The starting design is an antibody Fv set against a bacterial GIY-YIG domain-containing protein, whose sequence here may be just one domain. All the structures and binding effects described are computed predictions, not measurements.

Target: MERRSHVYMLASRRNGTLYTGSTIDLARRIYEHRTGAMPGFTRDYGVTMLVWYEEYPRINDARIREYAIKRWRRAWKLALIEAFNPARRDLYEELGF

Starting design: VH: QVQLVQSGAEVKKPGASVKVSCKASGYTFTYHYIHWVRQAPGQGLEWMGYILPRNGETKYHQNFKDRVTMTRDTSISTAYMELSRLRSDDTAVYYCARPGISIPGDGGLAYWGQGTTVTVSS VL: DIVMSQSPSSLSASVGDRVTITCKSSQSIYNSITKKNLLAWYQQKPGKSPKLLIYWASNRESGVPDRFSGSGSGTDFTLTISSLQPEDFATYYCQQGYRGKTFGQGTKLEIK

Backbone model:
Amino acid sequence: MERRSHVYMLASRRNGTLYTGSTIDLARRIYEHRTGAMPGFTRDYGVTMLVWYEEYPRINDARIREYAIKRWRRAWKLALIEAFNPARRDLYEELGF
Amino acid sequence: QVQLVQSGAEVKKPGASVKVSCKASGYTFTYHYIHWVRQAPGQGLEWMGYILPRNGETKYHQNFKDRVTMTRDTSISTAYMELSRLRSDDTAVYYCARPGISIPGDGGLAYWGQGTTVTVSS
Amino acid sequence: DIVMSQSPSSLSASVGDRVTITCKSSQSIYNSITKKNLLAWYQQKPGKSPKLLIYWASNRESGVPDRFSGSGSGTDFTLTISSLQPEDFATYYCQQGYRGKTFGQGTKLEIK
């Protein structure tokens, strides 16, 4: 099966507000956050820069990871981002243009 | 139904600027990227860049980066492309266009304006 | 820029013919994260805006007749018109969306 689930983190900017979510369609979900088509926290606070993601075969696995990460200290979330994306680049372009 | 309606034809002298408008209707303007593509006479299509109307975020192709400015006015659902320091080889039809599927890797531009002819001559 | 090369540059065909146009990219345009080939096909008639026919290499856009089909992956792509109609006389472009957008040089299809 080509379709994969993801857990992801968004940031408002380098060292800004973080958001953790999970999805069965990463490209669509990040687009919805970025365009404001999805109501909620990220739209209200402009948290739209994709800084980290992790692929899973099933959405339930991604949700378990999401719930764990949401309870982490900020320093632990930043360490995970640092290991994955040390330049803190916006990874949106890697999803396609 | 989605429509993109562009401003009328322009004739300009070298060194001038041109600003083309693109008025959107039939969808939520702030939810979809607007791309700009031009086509010189007898030539193919050339992508210039995009804007996201919600926040004004832009990306420009390197060939236009120092001369193009893309803006929008969300109150009237209108996008703009301004090209400065015009040269004769900027003579082209300029299009605004929107993706059909609202995701990265959209696969293509499903909705196009009617085009705006810009002629640059001395 | 990713270069998109189309073949042939022009062709003539009769109503009812099967027509094949090819497009080759200078590097793979398959996105391994989204699992899509980021390739589109457009039709453009003289004096008109381009019309999207095919996206993600093989998905037909809404309202496009089923005689139009797309295939291929990675670097090699094909647009097929299974039974040419008089209204299919046009220029056809491929376009990659993997890194920016780049269009092929076009293929002019003339109906005999």
């Amino acid at each position: 099966m080509e379709r994969r689930s993801h857990v992801y983190m968004l940031a408002s900017r380098r060292n800004g507000t973080l958001y953790t979510g999970s999805t069965i369609d990463l490209a669509r979900r990040i687009y919805e956050h970025r365009t404001g088509a999805m109501p909620g926290f990220t739209r209200d606070y402009g948290v739209t820069m994709l800084v980290w993601y992790e692929e899973y075969p099933r959405i339930n696995d991604a949700r378990i990871r999401e719930y764990a990460i949401k309870r982490w200290r900020r320093a632990w979330k930043l360490a995970l981002i640092e290991a994955f994306n040390p330049a803190r680049r916006d990874l949106y372009e890697e999803l396609g243009f | 139904q989605v429509q993109l309606v562009q401003s009328g034809a322009e004739v300009k002298k070298p060194g001038a600027s041109v600003k083309v408008s693109c008025k959107a209707s039939g969808y939520t303007f702030t939810y979809h990227y607007i791309h700009w593509v031009r086509q010189a006479p007898g030539q193919g299509l050339e992508w210039m860049g995009y804007i996201l109307p919600r926040n004004g975020e832009t990306k420009y192709h390197q060939n236009f980066k120092d001369r193009v400015t893309m803006t929008r006015d969300t109150s009237i659902s209108t996008a703009y492309m301004e090209l400065s320091r015009l040269r004769s080889d900027d003579t082209a039809v300029y299009y605004c266009a929107r993706p059909g599927i609202s995701i990265p890797g959209d696969g293509g531009l499903a909705y196009w304006g009617q085009g705006t002819t810009v002629t640059v001559s001395s | 820029d990713i270069v998109m090369s189309q073949s042939p540059s022009s062709l003539s065909a009769s109503v009812g013919d099967r027509v094949t146009i090819t497009c080759k990219s200078s590097q793979s345009i398959y996105n391994s994260i989204t699992k899509k080939n980021l390739l589109a096909w457009y039709q453009q008639k003289p004096g008109k805006s381009p019309k999207l026919l095919i996206y993600w290499a093989s998905n037909r856009e809404s309202g496009v007749p089923d005689r139009f089909s797309g295939s291929g992956s990675g670097t090699d792509f094909t647009l097929t018109i299974s039974s040419l109609q008089p209204e299919d006389f046009a220029t056809y472009y491929c376009q990659q969306g993997y890194r920016g957008k780049t269009f092929g040089q076009g293929t002019k299809l003339e109906i005999k």

Binder residues carry H: or L: for the heavy or light chain, target residues have no prefix, and numbering is sequential along each chain.

The heavy chain covers the target's helical face around Tyr31 and Arg34. H:Tyr33 rests against Tyr31 and Tyr92, H:Glu57 forms a salt bridge with Arg34, and CDR-H3 reaches Ala27 and Arg28. Both chains hold the target's C-terminal end, with Phe97 against H:Trp47, H:Tyr50 and H:Lys59 and its backbone hydrogen-bonded to that of L:Gly97. CDR-L1 lies over Tyr53, Glu94 and Leu95.

## Design 1: H:D106E and L:I33Y

With H:D106E and L:I33Y, predicted affinity falls far below that of the start. H:Asp106 in CDR-H3 only grazes Phe97, whereas L:Ile33 in CDR-L1 fits against Tyr53, Glu94 and Leu95. A tyrosine may be too bulky for that spot, but the variant cannot be placed reliably, and the longer acid could also contribute.

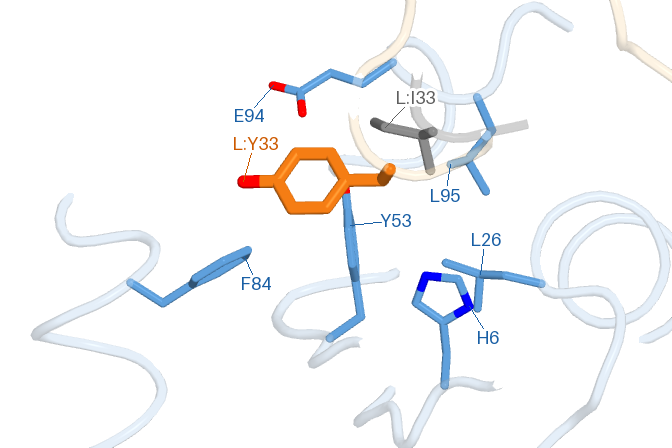
L:I33Y near Tyr53, Glu94 and Leu95, with the old side chain gray, the new one orange and target residues blue. These views use one predicted model apiece and draw its polar contacts as dashes; the discussion ignores those that don't recur across predictions.

## Design 2: H:Y33R and L:I33K

Pairing H:Y33R with L:I33K comes out far behind the start in the prediction. H:Tyr33 in CDR-H1 offers a ring to Tyr31 and Tyr92 and a hydrogen bond to the latter, while L:Ile33 covers a largely nonpolar patch. No dependable pose emerges, though flexible cations are plausibly poor replacements in both places.

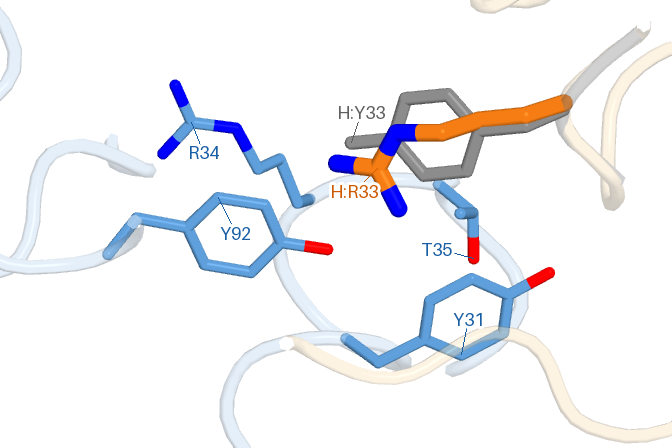
H:Y33R, laid onto the earlier pose, with Tyr31, Arg34, Thr35 and Tyr92.

## Design 3: H:S102I and H:G105L

The CDR-H3 substitutions H:S102I and H:G105L are disfavored by the calculation. In the start, H:Ser102 leans on Tyr31 and H:Gly105 skims Leu95, Gly96 and Phe97. Larger hydrophobic side chains might crowd this space, or the loop may need glycine's backbone freedom; the new arrangement is too uncertain to tell.

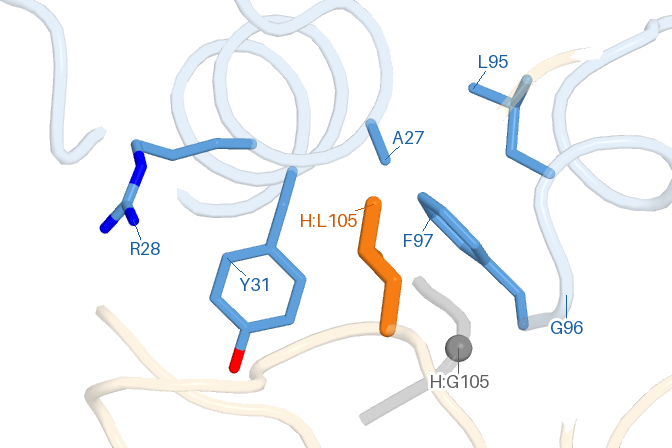
H:G105L with Tyr31, Leu95, Gly96 and Phe97.

## Design 4: H:P99E and L:T34F

A design carrying H:P99E and L:T34F is predicted to bind much worse than the start. H:Pro99 makes no consistent target contact, so any role is probably in shaping CDR-H3. L:Thr34 in CDR-L1 touches Leu95, where a phenyl ring may not fit. Without a trustworthy pose, both explanations remain guesses.

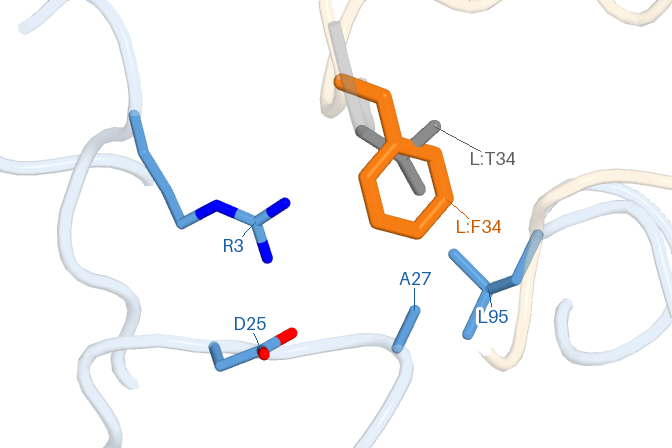
L:T34F with Arg3, Asp25, Ala27 and Leu95.

## Design 5: H:Y31F and H:Y33R

Predicted affinity falls steeply with H:Y31F and H:Y33R in CDR-H1, and the model finds no convincing placement. H:Tyr31 lies on Gly36 and Ala37 and hydrogen-bonds through its backbone to target Tyr31, all of which phenylalanine could in principle do. Suspicion therefore falls on the arginine, shared with design 2, although it is never tested alone.

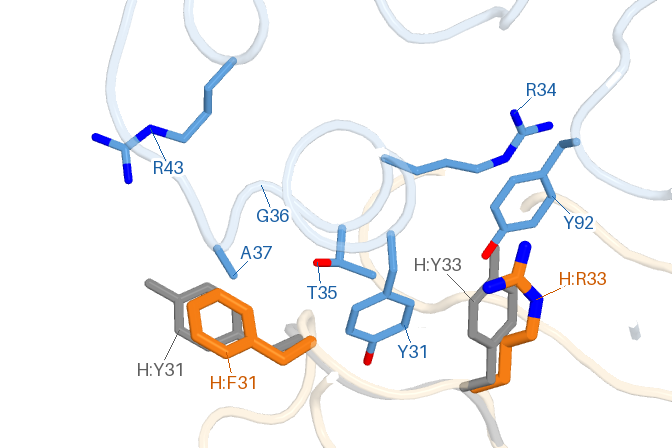
H:Y31F and H:Y33R, laid onto the earlier pose, with Tyr31, Gly36, Ala37 and Tyr92.

## Design 6: H:L52F and H:K59N

In CDR-H2, H:L52F with H:K59N comes out behind in the prediction, so the start remains the running best. H:Leu52 sits against Arg34 and Thr35, and H:Lys59 runs along Phe97 and pairs with Glu93. The new contacts are unresolved, but a short, neutral asparagine cannot keep that salt bridge, and phenylalanine may crowd the helix.

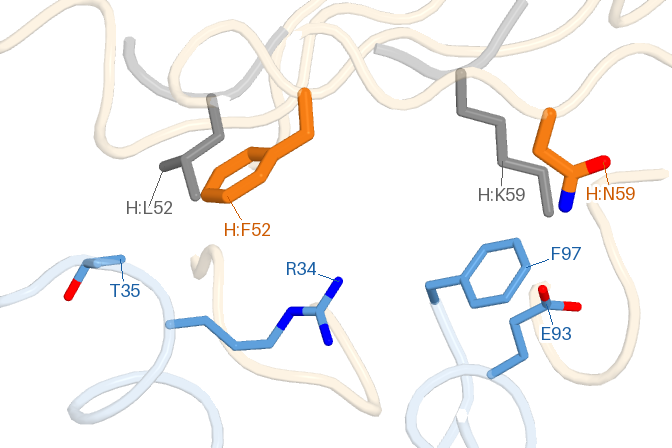
H:L52F and H:K59N with Arg34, Thr35, Glu93 and Phe97.

## Design 7: H:I103Y and H:D106Q

The CDR-H3 substitutions H:I103Y and H:D106Q are favored by the calculation, and both enter the running best. Where the aspartate only brushes Phe97, H:Gln106 reaches Ala27 and hydrogen-bonds to the Leu95 backbone. An amide can donate to a backbone carbonyl as a carboxylate cannot, which may explain the gain. H:Tyr103 gives up isoleucine's packing against Ala27 and Arg28 for a light touch on Arg28, but the two effects cannot be separated.

The neighbors adjust too. H:Tyr33 and H:Arg54 gain hydrogen bonds to Arg34, while H:Tyr31 and H:Ser102 lose their contacts with target Tyr31, and H:Pro104 leaves Ala27.

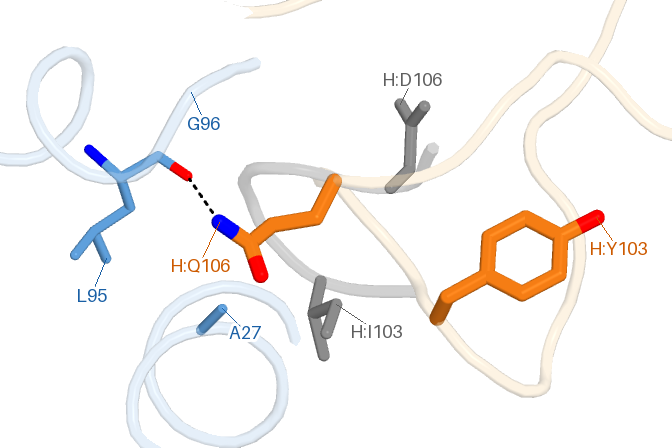
H:I103Y and H:D106Q with Ala27, Leu95 and Gly96, the old binder laid onto the new pose.

## Design 8: H:Y33N and L:K35Y

Adding H:Y33N and L:K35Y gives a design predicted to bind worse than the running best. H:Asn33 keeps the backbone hydrogen bond to Tyr31 but loses the ring's packing against Tyr31, Thr35 and Tyr92, along with the bond to Arg34. In CDR-L1, L:Tyr35 lies against Arg4 and Glu55, replacing lysine's salt bridge to Glu55 with a hydrogen bond. Either the lost aromatic surface or the lost charge pair could be responsible.

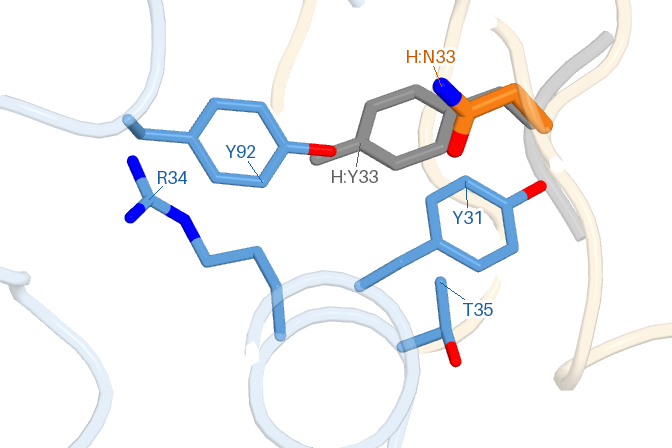
H:Y33N with Tyr31, Arg34, Thr35 and Tyr92.

## Design 9: H:Y50F and L:I33L

With H:Y50F and L:I33L, predicted affinity falls. In CDR-H2, H:Phe50 meets Phe97, which the tyrosine does not steadily contact in the running best. L:Leu33 keeps Tyr53 and Leu95, leaves Glu94 and reaches His6 and Leu26, while L:Leu38 comes off Gly96. These contacts look reasonable and do not readily explain the result.

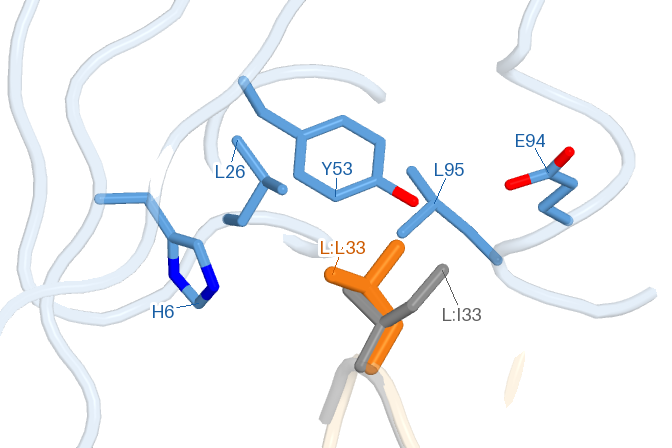
L:I33L with His6, Leu26, Tyr53, Glu94 and Leu95.

## Design 10: H:Y31T and H:P104N

The combination of H:Y31T and H:P104N comes out about level in the prediction and is not kept. The smaller threonine loses Gly36 and Ala37 and scarcely reaches Thr35. In CDR-H3, H:Asn104 retains proline's contact with Tyr31, touches Phe97, and hydrogen-bonds to Tyr31 and the Gly96 backbone. Elsewhere, new bonds form to Tyr92 while others break, including that of H:Gln106 to Leu95. Gains and losses may simply cancel.

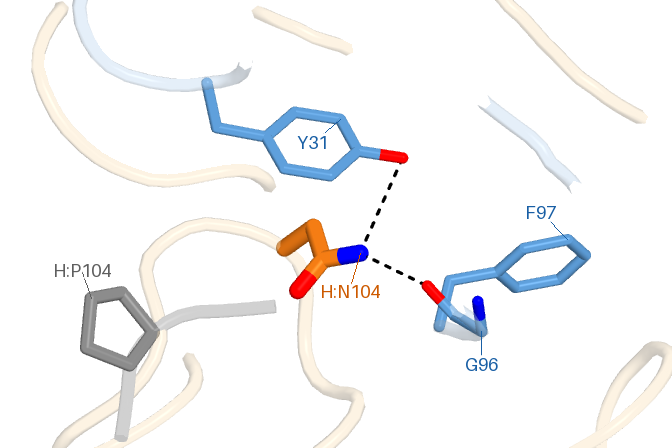
H:P104N with Tyr31, Gly96 and Phe97, the old binder laid onto the new pose.

## Design 11: H:Y103R and L:I33D

The calculation strongly disfavors H:Y103R with L:I33D. H:Arg103 makes only glancing contact with Arg28, as the tyrosine does, although it brings a like charge. L:Asp33 hydrogen-bonds to Tyr53 and, through its backbone, to His6, but abandons Glu94 and Leu95; H:Gln106 also loses its bond to Leu95. The new polar contacts probably do not repay the cost of putting a carboxylate on a nonpolar patch.

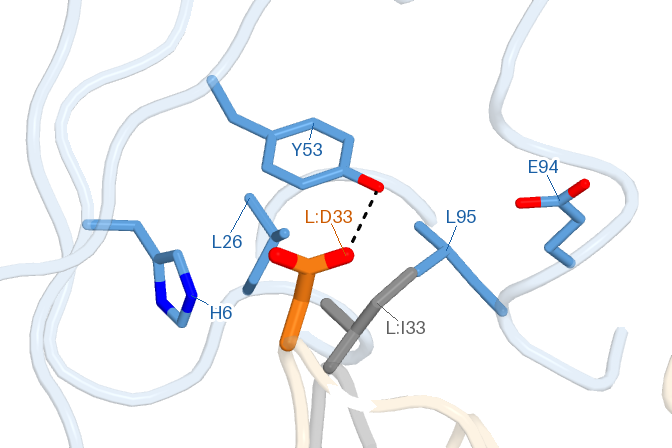
L:I33D with His6, Leu26, Tyr53, Glu94 and Leu95.

## Design 12: H:P104D and L:Y98F

With H:P104D and L:Y98F, predicted affinity rises, and this becomes the running best. H:Asp104 trades proline's contact with Tyr31 for Ala27 and Arg28, and H:Tyr103 now reaches Glu32. Arg28 may suit the acid, though nearby Asp25 should repel it. In CDR-L3, L:Phe98 skims Glu93 and Gly96 just as the tyrosine does, so the contacts do not settle which substitution helps.

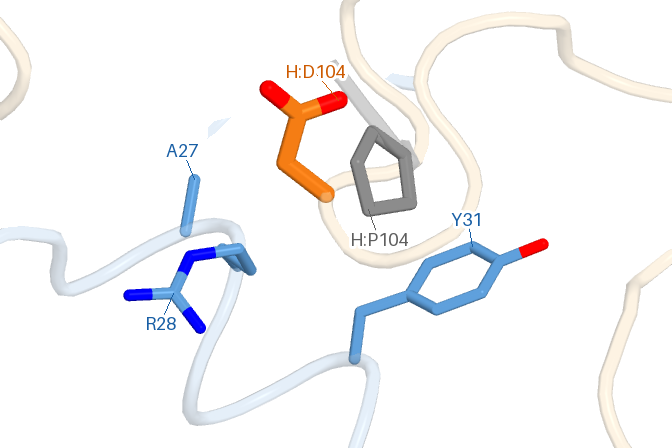
H:P104D with Ala27, Arg28 and Tyr31.

## Design 13: H:Y31N and H:Y103Q

Introducing H:Y31N and H:Y103Q leaves predicted affinity essentially unchanged, and the running best stands. H:Asn31 keeps the backbone hydrogen bond to Thr35 and the contact with Ala37, but loses Gly36. H:Gln103 holds Arg28 and Glu32 while releasing Tyr31 and Ala37, and H:Arg54 switches backbone partners. Neither ring seems essential when an amide can cover part of the same surface.

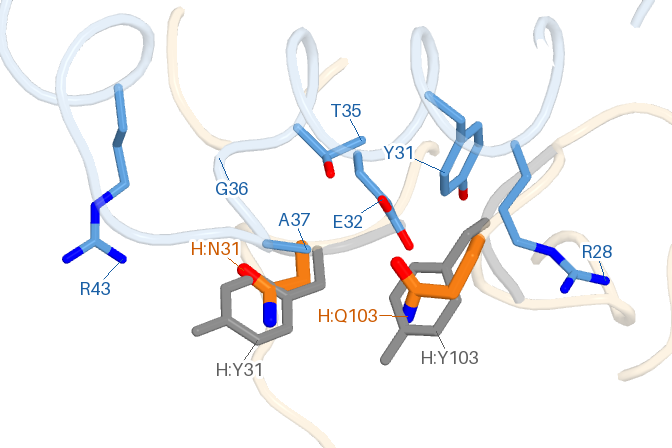
H:Y31N and H:Y103Q with Arg28, Glu32, Thr35 and Ala37.

## Design 14: H:Y50M and H:R54Q

The CDR-H2 pair H:Y50M and H:R54Q is predicted to bind far worse. In the running best, H:Tyr50 meets Phe97, and H:Arg54 stretches over Thr35 and Gly36 to hydrogen-bond with the backbones of Arg34 and Arg43. Methionine lacks the ring, and glutamine lacks arginine's reach. Either could matter, but there is no reliable structure to check.

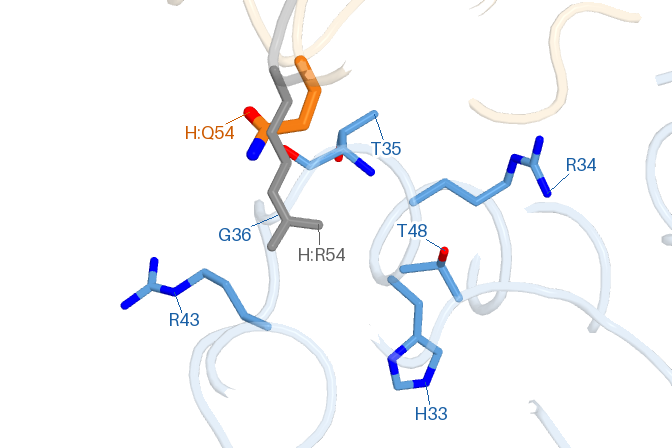
H:R54Q with Arg34, Thr35, Gly36 and Arg43.

## Design 15: H:H32E and H:E57D

Together, H:H32E and H:E57D come out far behind in the prediction. H:His32 in CDR-H1 hydrogen-bonds to Tyr31, and H:Glu57 in CDR-H2 pairs with Arg34. Aspartate keeps the charge but may fall short of the arginine, while glutamate adds a charge beside an aromatic surface. The variant's placement is too doubtful to confirm either idea.

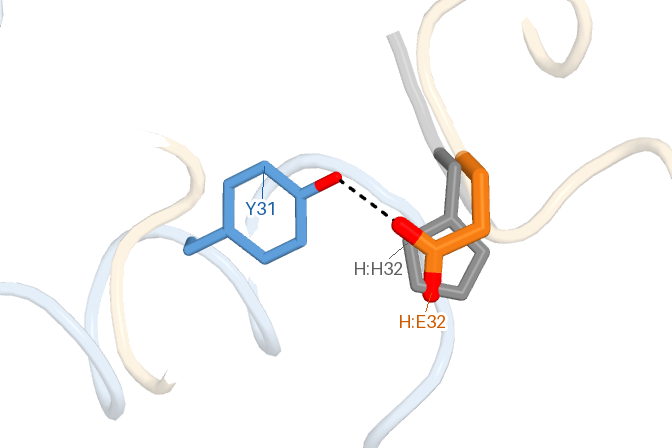
H:H32E with target Tyr31.

## Design 16: H:R54S and L:L38F

Predicted affinity drops sharply with H:R54S and L:L38F, and no clear pose results. Serine is presumably too short to make arginine's backbone bonds. L:Leu38 in CDR-L1 only just reaches Leu95 and Gly96, and a ring there may crowd its neighbors. Together with design 14, this points to H:Arg54 as important, although each design carries a second substitution.

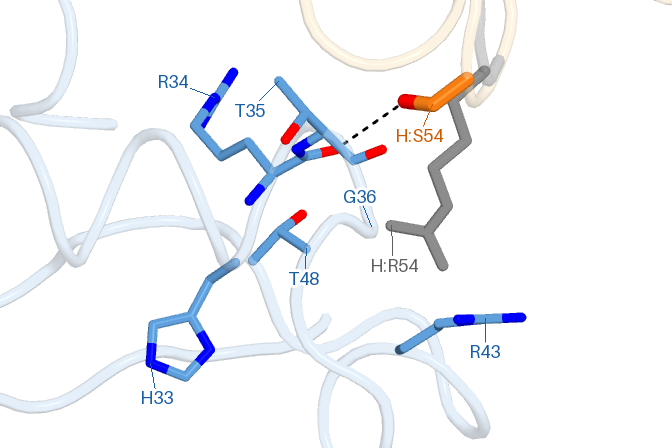
H:R54S with Arg34, Thr35, Gly36 and Arg43.

## Design 17: H:I101D and H:D104P

In CDR-H3, H:I101D with H:D104P comes out ahead in the prediction, and both are kept. H:Ile101 has no stable target contact, whereas H:Asp101 lightly touches Arg28, and the H:Ser102 backbone gains a hydrogen bond to that arginine. The restored H:Pro104 returns to Tyr31, and H:Tyr103 leaves Glu32. The loop may benefit from keeping an acid near Arg28 while removing the one beside Asp25. Since both directions of the proline–aspartate exchange occur in favored pairs, neither residue is shown to be better on its own.

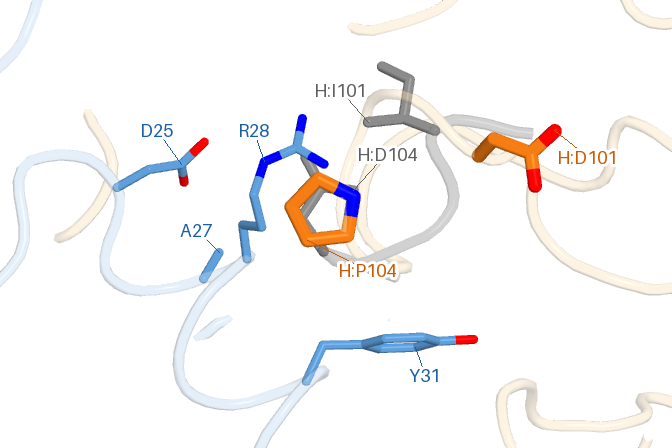
H:I101D and H:D104P with Asp25, Ala27, Arg28 and Tyr31.

## The resulting design

Design 17 is the overall best, differing from the start by H:I101D, H:I103Y, H:D106Q and L:Y98F. It is predicted to bind far better than the start, with moderate confidence in the modelled interface.

Final design: VH: QVQLVQSGAEVKKPGASVKVSCKASGYTFTYHYIHWVRQAPGQGLEWMGYILPRNGETKYHQNFKDRVTMTRDTSISTAYMELSRLRSDDTAVYYCARPGDSYPGQGGLAYWGQGTTVTVSS VL: DIVMSQSPSSLSASVGDRVTITCKSSQSIYNSITKKNLLAWYQQKPGKSPKLLIYWASNRESGVPDRFSGSGSGTDFTLTISSLQPEDFATYYCQQGFRGKTFGQGTKLEIK

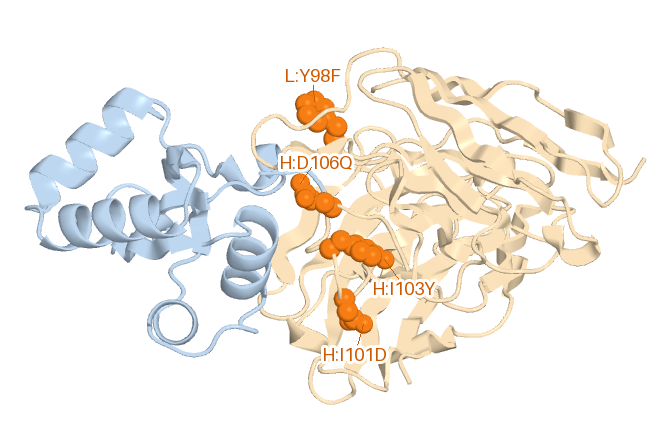
The whole final complex, with the target pale blue, the binder pale orange and side chains that differ from the start as orange spheres.

Because every design changes two residues, the preferences at single positions are inferences. Around target Tyr31 and Arg34, the predictions favor an aromatic ring at H:Tyr33, hydrogen bonding from H:His32, a long donor at H:Arg54 and an acid with the reach of H:Glu57. Toward the C-terminal end, they favor a branched hydrophobe at L:Ile33 and a neutral amide at H:Gln106, with H:Trp47, H:Tyr50 and H:Lys59 around Phe97. They also lean toward keeping L:Lys35 opposite Glu55 and placing a CDR-H3 acid near Arg28.

Heavy-chain positions 31, 103 and 104 appear the most tolerant. The predictions argue against charge at position 33 of either chain, shorter side chains at H:Arg54, H:Glu57 or H:Lys59, and added bulk at H:Gly105 or where CDR-L1 meets Leu95.